Target, the SUKH-4 immunity protein from Paenibacillus: MDFDIKEIIKYYGEDVWQYKLNDLLNVGISRENANFISSSGLPKVFSDFIFFEFEKFEKITFKNTNIIKIGQFSFGEHGLFLKENEDELFASSSYHEPEIYIMNKNIETFFLFHLIKNKIAINMIERNKFNSFDYALELKKVYNENDYVAMEDQEGYWSHLVEDYETGL

Starting binder, a 65-residue minibinder: MEREIEFLIDLLRARIERRGLPASHLFKFAAARYIERNYPEEDRETLLRIYEERERELVEEYKRR

A model of the two together, with the target as the first chain:
């Protein structure tokens, strides 16, 4: 099964923030992430997440590095961050140290994971073969092939999402 | 209503035992989706509030261990 990241835009909905490449670079976002964000925009509300307009991006110092808060989880107060001049996307947690953990190796693969999730589910349903456990196994396989760093973290967002399906949620 | 939330809390407890306390943050999204999928709209806000209170109690229990 092939995954074309350009298809992700059809899942963005009607409210999409647009960004200027130079603004993103000047705040310290890596060129790789800035290129993706400026070319595709970011959806205002997407899955479990909310993304901010550029004027609300917040640069924060955390453990001797700067991170840029670009959004948050839609339910709660936990943030989504890009580390200054690095590619990784991070999420925060209110319950442990460090309070920040890796979500994905970059923001493009964050969106790719959502596309993968949707397309695998549709394919399994169309083949009349959907079950939660088999879905979790296929997600885990394909996620590892596309962003090992995201899946290496057993406490990360995607590892927990896979476990949700493994337990029948 | 509380019986259905007990099911979610039991799953959360099992998740915390296996993965540790941070799992409560991420499990909340699964719980919210479960409530939305399985209950009428007029009950969802109340059920979410009950879930959150029970989650908080469970989290405090584990912090004391």
């Amino acid at each position: 099964m092939d995954f074309d990241i350009k298809e992700i835009i059809k899942y963005y909905g009607e409210d999409v923030w647009q960004y200027k490449l130079n603004d993103l670079l000047n705040v310290g976002i890596s060129r790789e992430n800035a290129n993706f964000i400026s070319s595709s925009g970011l959806p205002k509300v997407f899955s479990d997440f909310i993304f901010f307009e550029f004027e609300k991006f917040e640069k924060i110092t955390f453990k001797n590095t700067n991170i840029i808060k670009i959004g948050q989880f839609s339910f709660g107060e936990h943030g989504l961050f890009l580390k200054e001049n690095e590619d990784e996307l991070f999420a925060s947690s209110s319950y442990h140290e460090p309070e920040i953990y890796i979500m994905n190796k970059n923001i493009e693969t964050f969106f790719l994971f959502h596309l993968i999730k949707n397309k695998i589910a549709i394919n399994m349903i169309e083949r009349n073969k959907f079950n939660s456990f088999d879905y979790a196994l296929e997600l885990k396989k394909v996620y590892n092939e596309n962003d090992y760093v995201a899946m290496e973290d057993q406490e990360g967002y995607w590892s927990h999402l896979v476990e949700d399906y493994e337990t029948g949620l | 209503m509380e019986r259905e939330i007990e099911f979610l809390i039991d799953l959360l407890r099992a998740r915390i035992e296996r993965r540790g306390l941070p799992a409560s943050h991420l499990f909340k999204f699964a719980a919210a989706r479960y409530i939305e999928r399985n209950y009428p709209e007029e009950d969802r806000e109340t059920l979410l509030r009950i879930y959150e209170e029970r989650e908080r109690e469970l989290v405090e229990e584990y912090k004391r261990r």

The target site combines a helical stretch (Y157, H160, E163, D164), an aromatic patch (F73, F75), the loops bearing D48, S93, Y95 and E155, and the last residue, L169. The binder faces it mainly with its first two helices. Every structure and outcome here is computed by a prediction model, with no binding measured. Each design mutates the running best, initially the starting binder.

Problem: What does R15F, in helix 1, do to the complex?

Solution: It is predicted to destabilize it greatly. Binder R15 forms salt bridges with target E163 and D164, which phenylalanine cannot do. The model finds no reliable placement for this design, plausibly because the acidic pair loses its partner.

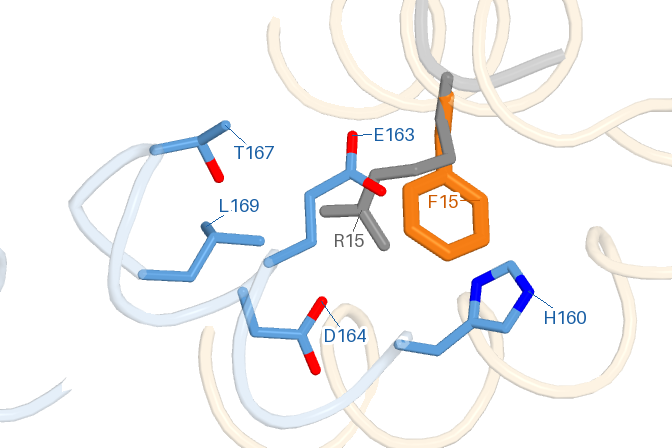
R15F overlaid on the earlier pose near target E163 and D164, with the old side chain gray, the new one orange and target residues blue. In every panel, a dashed line is a polar contact in that particular model; the description keeps to bonds found in a majority of the models.

Problem: How does R15M/P22M/A23L/L26V fare?

Solution: It comes out far behind in the prediction, with no dependable pose. The charge at binder position 15 disappears again, and valine shortens L26, which rests against target F73, Y157 and H160. Binder P22 and A23 only graze the target. No single mutation can be blamed.

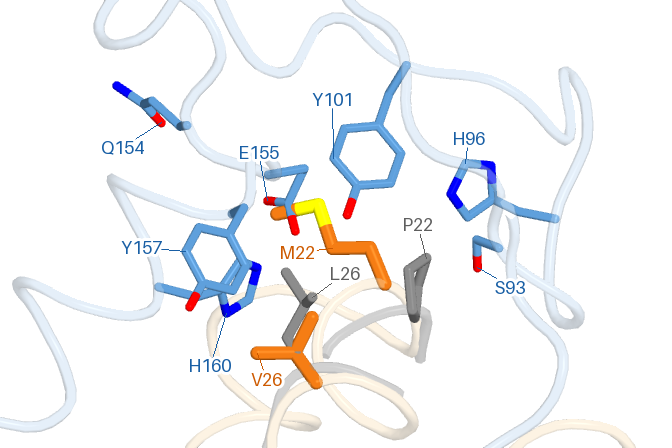
L26V and P22M overlaid on the earlier pose near target E155, Y157 and H160.

Problem: What follows from R19E/A23M/K28V/E55D?

Solution: The prediction puts it far behind and cannot settle on a binding mode. Binder R19 pairs with target E163, so glutamate may turn attraction into repulsion. Binder K28's contact with target F75 is also at stake, whereas A23 and E55 have little or no contact.

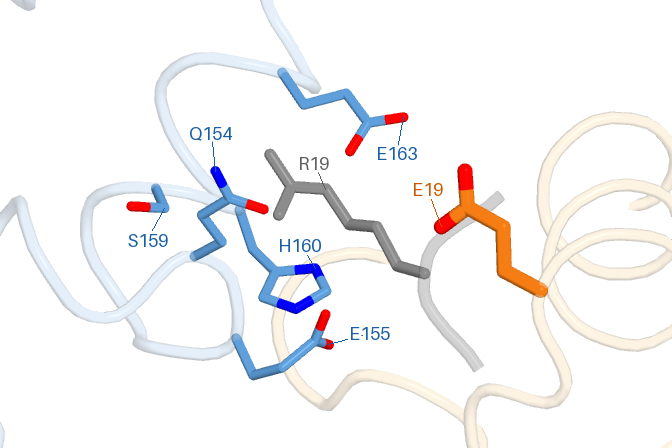
R19E overlaid on the earlier pose near target Q154, H160 and E163.

Problem: Where does R18Q/F29I/A30F/L48M land?

Solution: Far behind in the prediction, again without a trustworthy pose. Binder R18 gives up the charge it offers target E163, F29 loses the ring that meets target F73 and F75, and A30 grows bulky beside target D164. Binder L48 also adjoins target F75, so any of the four could matter.

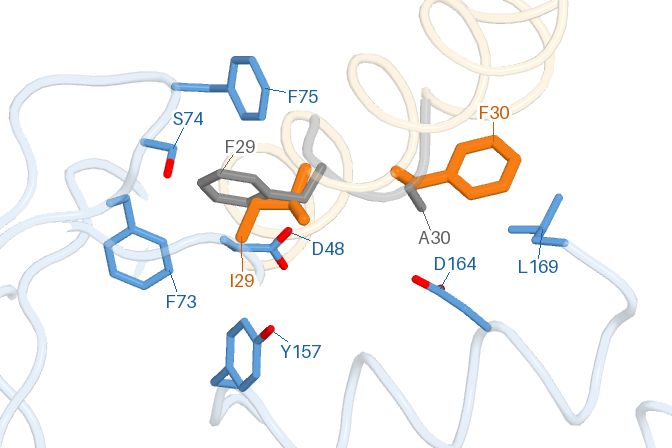
F29I and A30F near target F73, F75 and D164.

Problem: What is the effect of L11V, in helix 1?

Solution: It is predicted to stabilize the complex greatly and becomes the running best. Valine, like leucine, touches target L169. Binder R15 gains packing against target D164 and a hydrogen bond to target T167, while binder R19 loses its bond to the target Q154 backbone. The smaller side chain may let helix 1 seat better.

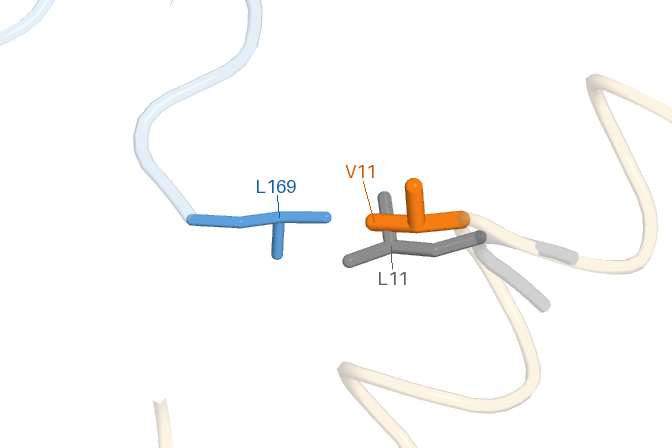
L11V beside target L169.

Problem: How does V59I, in helix 3, compare?

Solution: It comes out level in the prediction and is not kept. Isoleucine turns a glancing contact with target Y95 into real packing, but binder R18 loses its salt bridge to target E163. The two effects may cancel, or both may be minor.

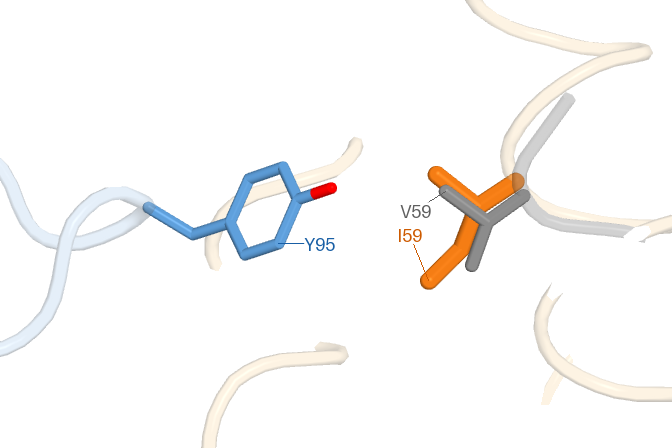
V59I beside target Y95.

Problem: What happens with F29L, in helix 2?

Solution: A large destabilization is predicted. Leucine retains the contacts with target D48, F73 and F75 and even reaches target Y157, so the contacts alone do not explain it. A flat ring probably fits this aromatic patch better than a branched chain.

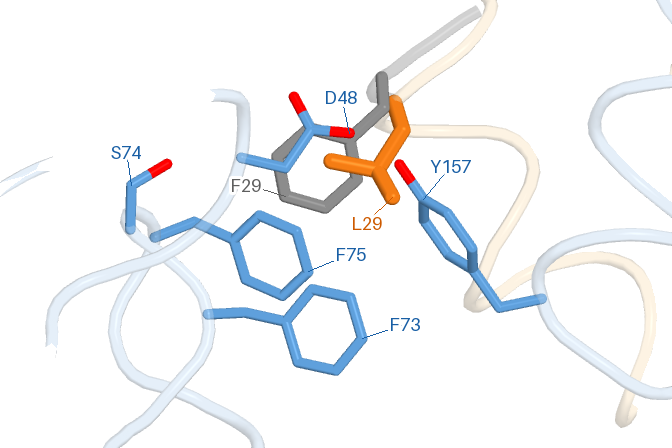
F29L near target D48, F73, F75 and Y157.

Problem: How does F7W/L8I/P22K/Y51F perform?

Solution: It comes out ahead in the prediction, and all four mutations are carried forward. Binder position 22 moves from target Y95 to target E155, where lysine's charge may suit the acidic surroundings. Binder W7 still covers target L169 and I8 still brushes it, though V11 loses that contact. Binder position 51 stays off the interface, and the credit cannot yet be divided.

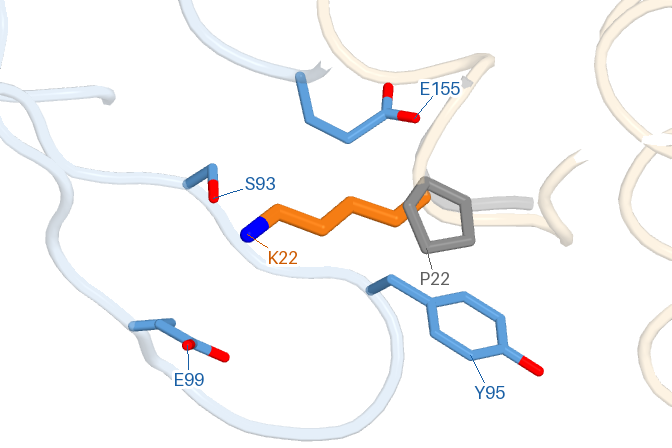
P22K near target Y95 and E155.

Problem: What does the reversion W7F do?

Solution: Predicted stability is essentially unchanged, and W7 stays. Either ring lies against target L169, and binder V11 regains its contact there. Tryptophan therefore seems unnecessary for the previous gain.

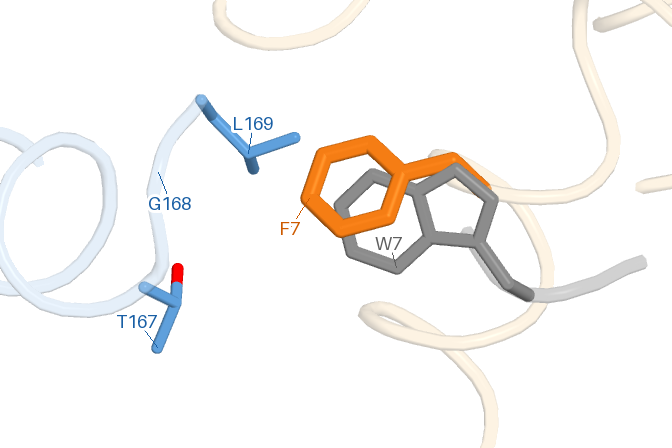
W7F near target T167, G168 and L169.

Problem: What comes of R19F/L21I/F29M/R33L?

Solution: This design falls far behind in the prediction and has no convincing pose. It removes the charges that pair binder R19 with target E155 and E163, and binder R33 with target D48 and D164. It also replaces the binder's F29 ring and reshapes L21, which meets target Y95. Lost charge and lost aromatic packing may both contribute.

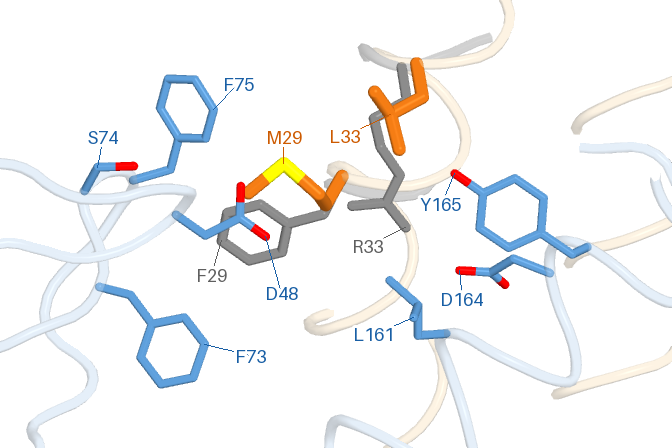
F29M and R33L overlaid on the earlier pose near target D48, F73, F75 and D164.

Problem: How does W7Y/A23Q/Y34M/K63R measure up?

Solution: The prediction is a tie, so the running best stands. Binder Q23 reaches target Y101, H160 and the E155 backbone, but binder H25 loses its hold on target Y101 and that backbone. Binder Y7 trades packing on target L169 for a hydrogen bond to the target T167 backbone, M34 maintains contact with target L169, and R63 makes no lasting contact. The new interactions appear largely to replace old ones.

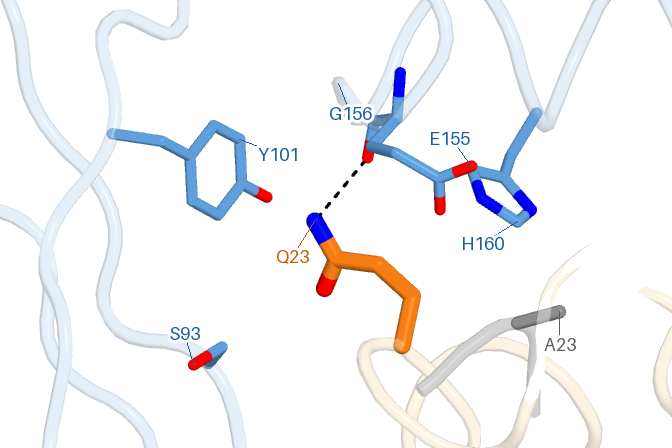
A23Q near target Y101, E155 and H160, with the old binder overlaid on the new pose.

Problem: What about E4P, near the start of helix 1?

Solution: It comes out neither ahead nor behind in the prediction and is dropped. Neither residue contacts the target steadily, and proline is often tolerated in a helix's first turn.

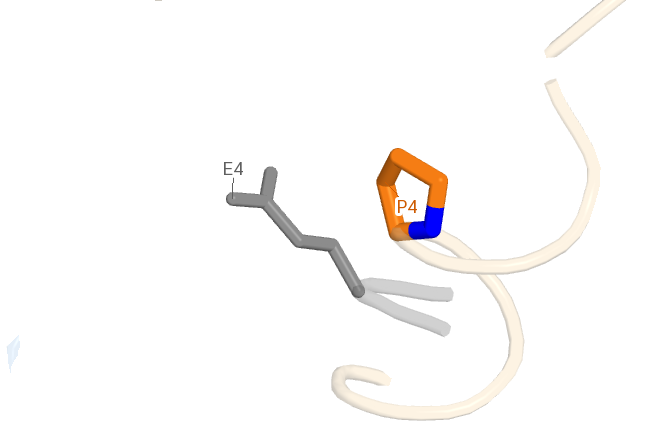
E4P, with no target residue close enough to draw.

Problem: What does H25S, in helix 2, change?

Solution: It is predicted to destabilize the complex severely. Binder H25 sits against target S93 and Y101 and hydrogen-bonds to the target E155 backbone. Serine touches only target Y95, as binder K22 now does too, and is probably too short to span the pocket.

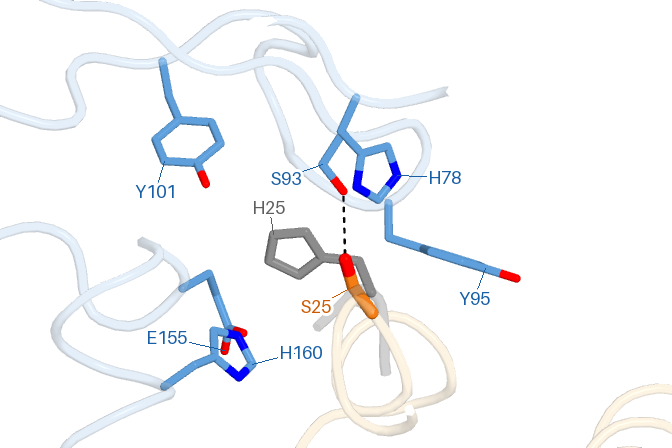
H25S near target S93, Y95, Y101 and E155.

Problem: How does I16L, in helix 1, turn out?

Solution: It comes out ahead in the prediction and becomes the running best. Neither side chain has a steady target contact, so the effect is presumably indirect, perhaps through leucine's greater preference for helices. Binder I8 and V11 now pack against target L169, and R33 against target L161. Binder F27 and A30 lose contact with target L169 and D164, respectively.

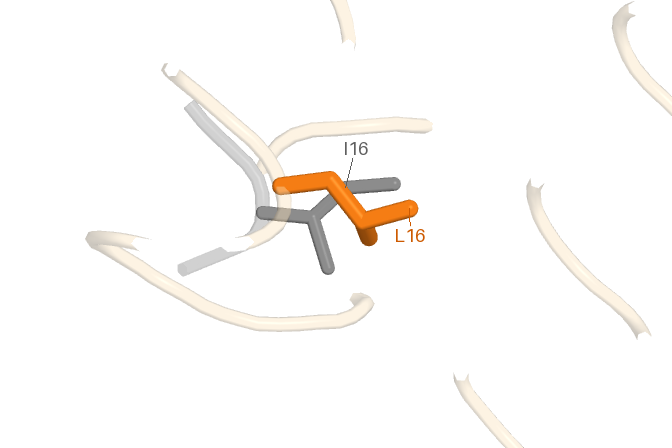
I16L, with no target residue close enough to draw.

Problem: What results from V11L/R15Y/K22H/H25F?

Solution: A steep drop in predicted stability, with no reliable pose. Tyrosine cannot reproduce binder R15's salt bridges, and phenylalanine cannot make H25's hydrogen bonds. The binder also gives up V11 against target L169 and K22 against target E155. The causes cannot be separated, but every replacement of R15 has accompanied a large predicted loss.

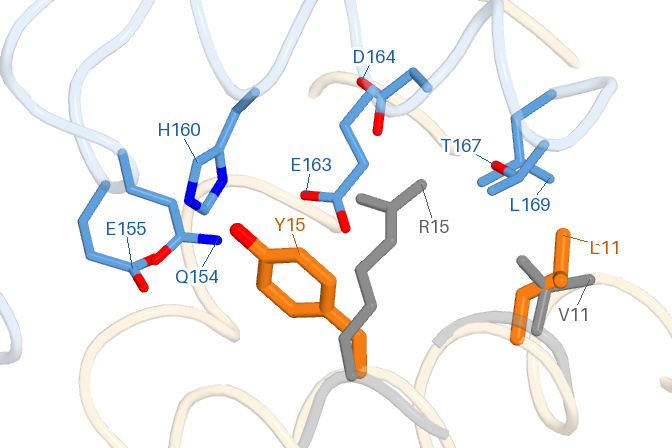
R15Y and V11L overlaid on the earlier pose near target E163, D164 and L169.

Problem: Where does F29K leave the complex?

Solution: It is predicted to destabilize it greatly. Lysine gains a salt bridge to target D48 and still touches target F75, but loses target F73. Binder K28 and A32 lose target F75, and H25 its bond to the target E155 backbone. As with leucine, the likely problem is the missing ring, which an added salt bridge does not offset.

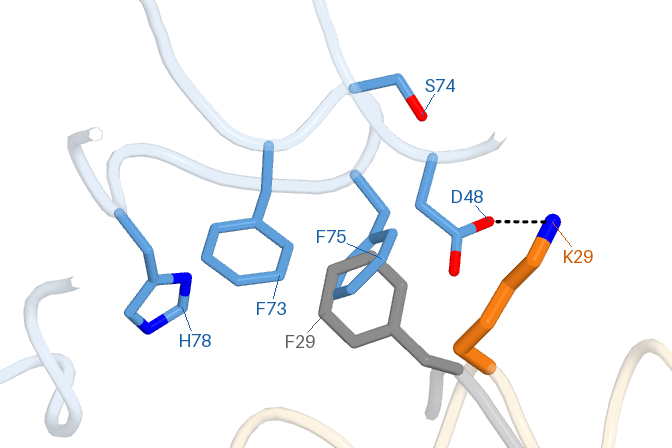
F29K near target D48, F73 and F75.

Problem: What is the outcome of R37A, in helix 2?

Solution: The prediction places it far behind. Binder R37 lies along target Y165 and hydrogen-bonds to the target L169 backbone, and alanine reaches neither. Binder H25, F27 and A30 gain contacts, while R19 loses one with target Q154. The long arginine probably helps anchor the target's tail.

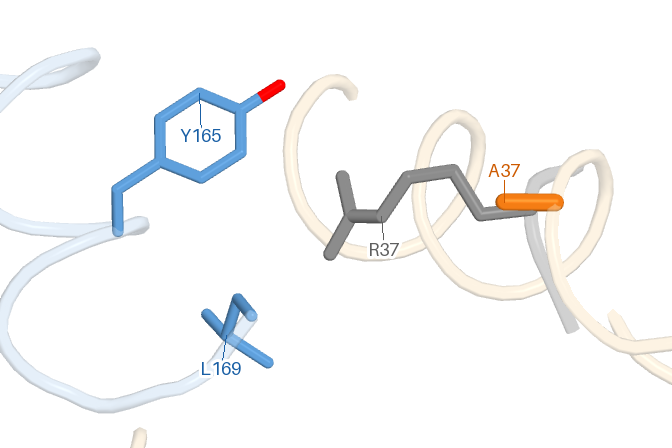
R37A near target Y165 and L169.

Problem: How does H25T fare?

Solution: It trails far behind in the prediction. Threonine keeps a hydrogen bond to target S93 but loses the packing with target S93, Y95, H96 and Y101 and the bond to the target E155 backbone. Binder V11, R19 and R33 also shed contacts, while F27 and A30 gain some. As with serine, a small hydroxyl side chain seems unable to replace the ring.

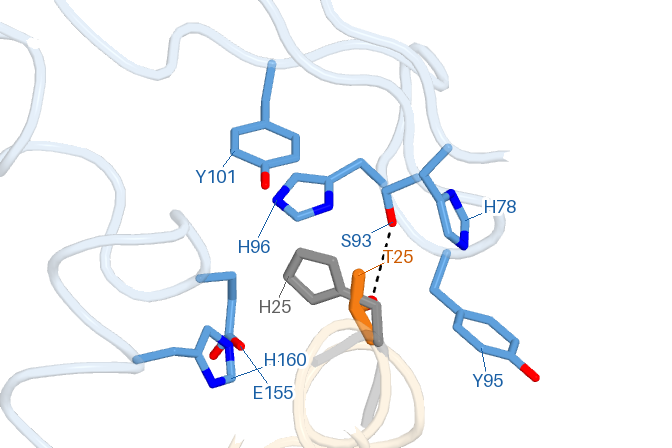
H25T near target S93, Y95, H96, Y101 and E155.

Problem: What does W7F do now that the binder carries L16?

Solution: The prediction is again about even, and W7 remains. Both rings cover target L169, suggesting that ring size matters little here.

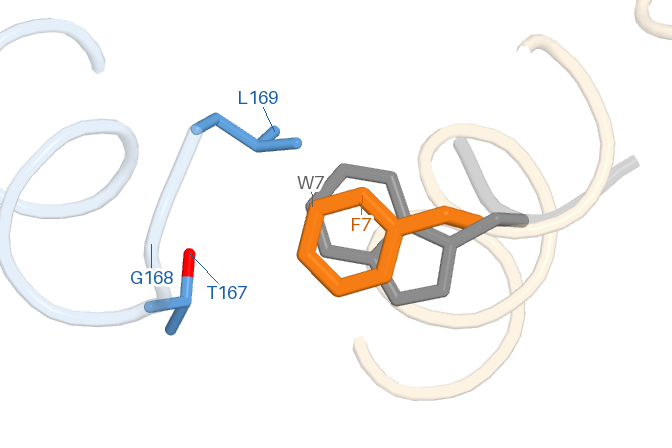
W7F beside target T167, G168 and L169.

The best design overall carries F7W/L8I/L11V/I16L/P22K/Y51F. It comes out far ahead of the start in the prediction, with a confidently modelled interface.

Final binder: MEREIEWIIDVLRARLERRGLKASHLFKFAAARYIERNYPEEDRETLLRIFEERERELVEEYKRR

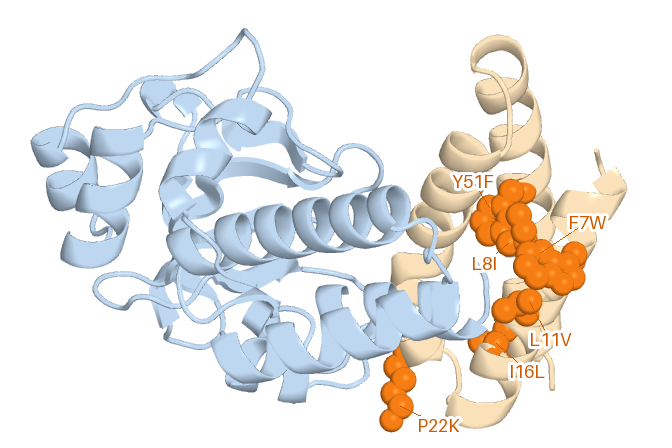
The final complex, with the target pale blue, the binder pale orange and side chains that differ from the start as orange spheres.

The predictions favor a binder that meets this target's acidic residues with arginines: R15 for target E163 and D164, R19 for target E155 and E163, and R33 for target D48 and D164. Binder R37 reaches target Y165 and the L169 backbone. The evidence is clearest for R15 and R37, since R19 and R33 change only alongside other mutations.

They also favor two rings in binder helix 2: F29 against target F73 and F75, and H25, which both packs and hydrogen-bonds among target S93, Y95, Y101 and E155. Around target L169 they favor a nonpolar cradle, with valine over leucine at binder position 11 and some freedom in the ring at 7. Behind the interface, leucine is preferred to isoleucine at binder position 16. The changes to avoid, by these predictions, are stripping the interface arginines, shrinking H25, and trading the F29 ring for an aliphatic or charged side chain, even one that adds a contact.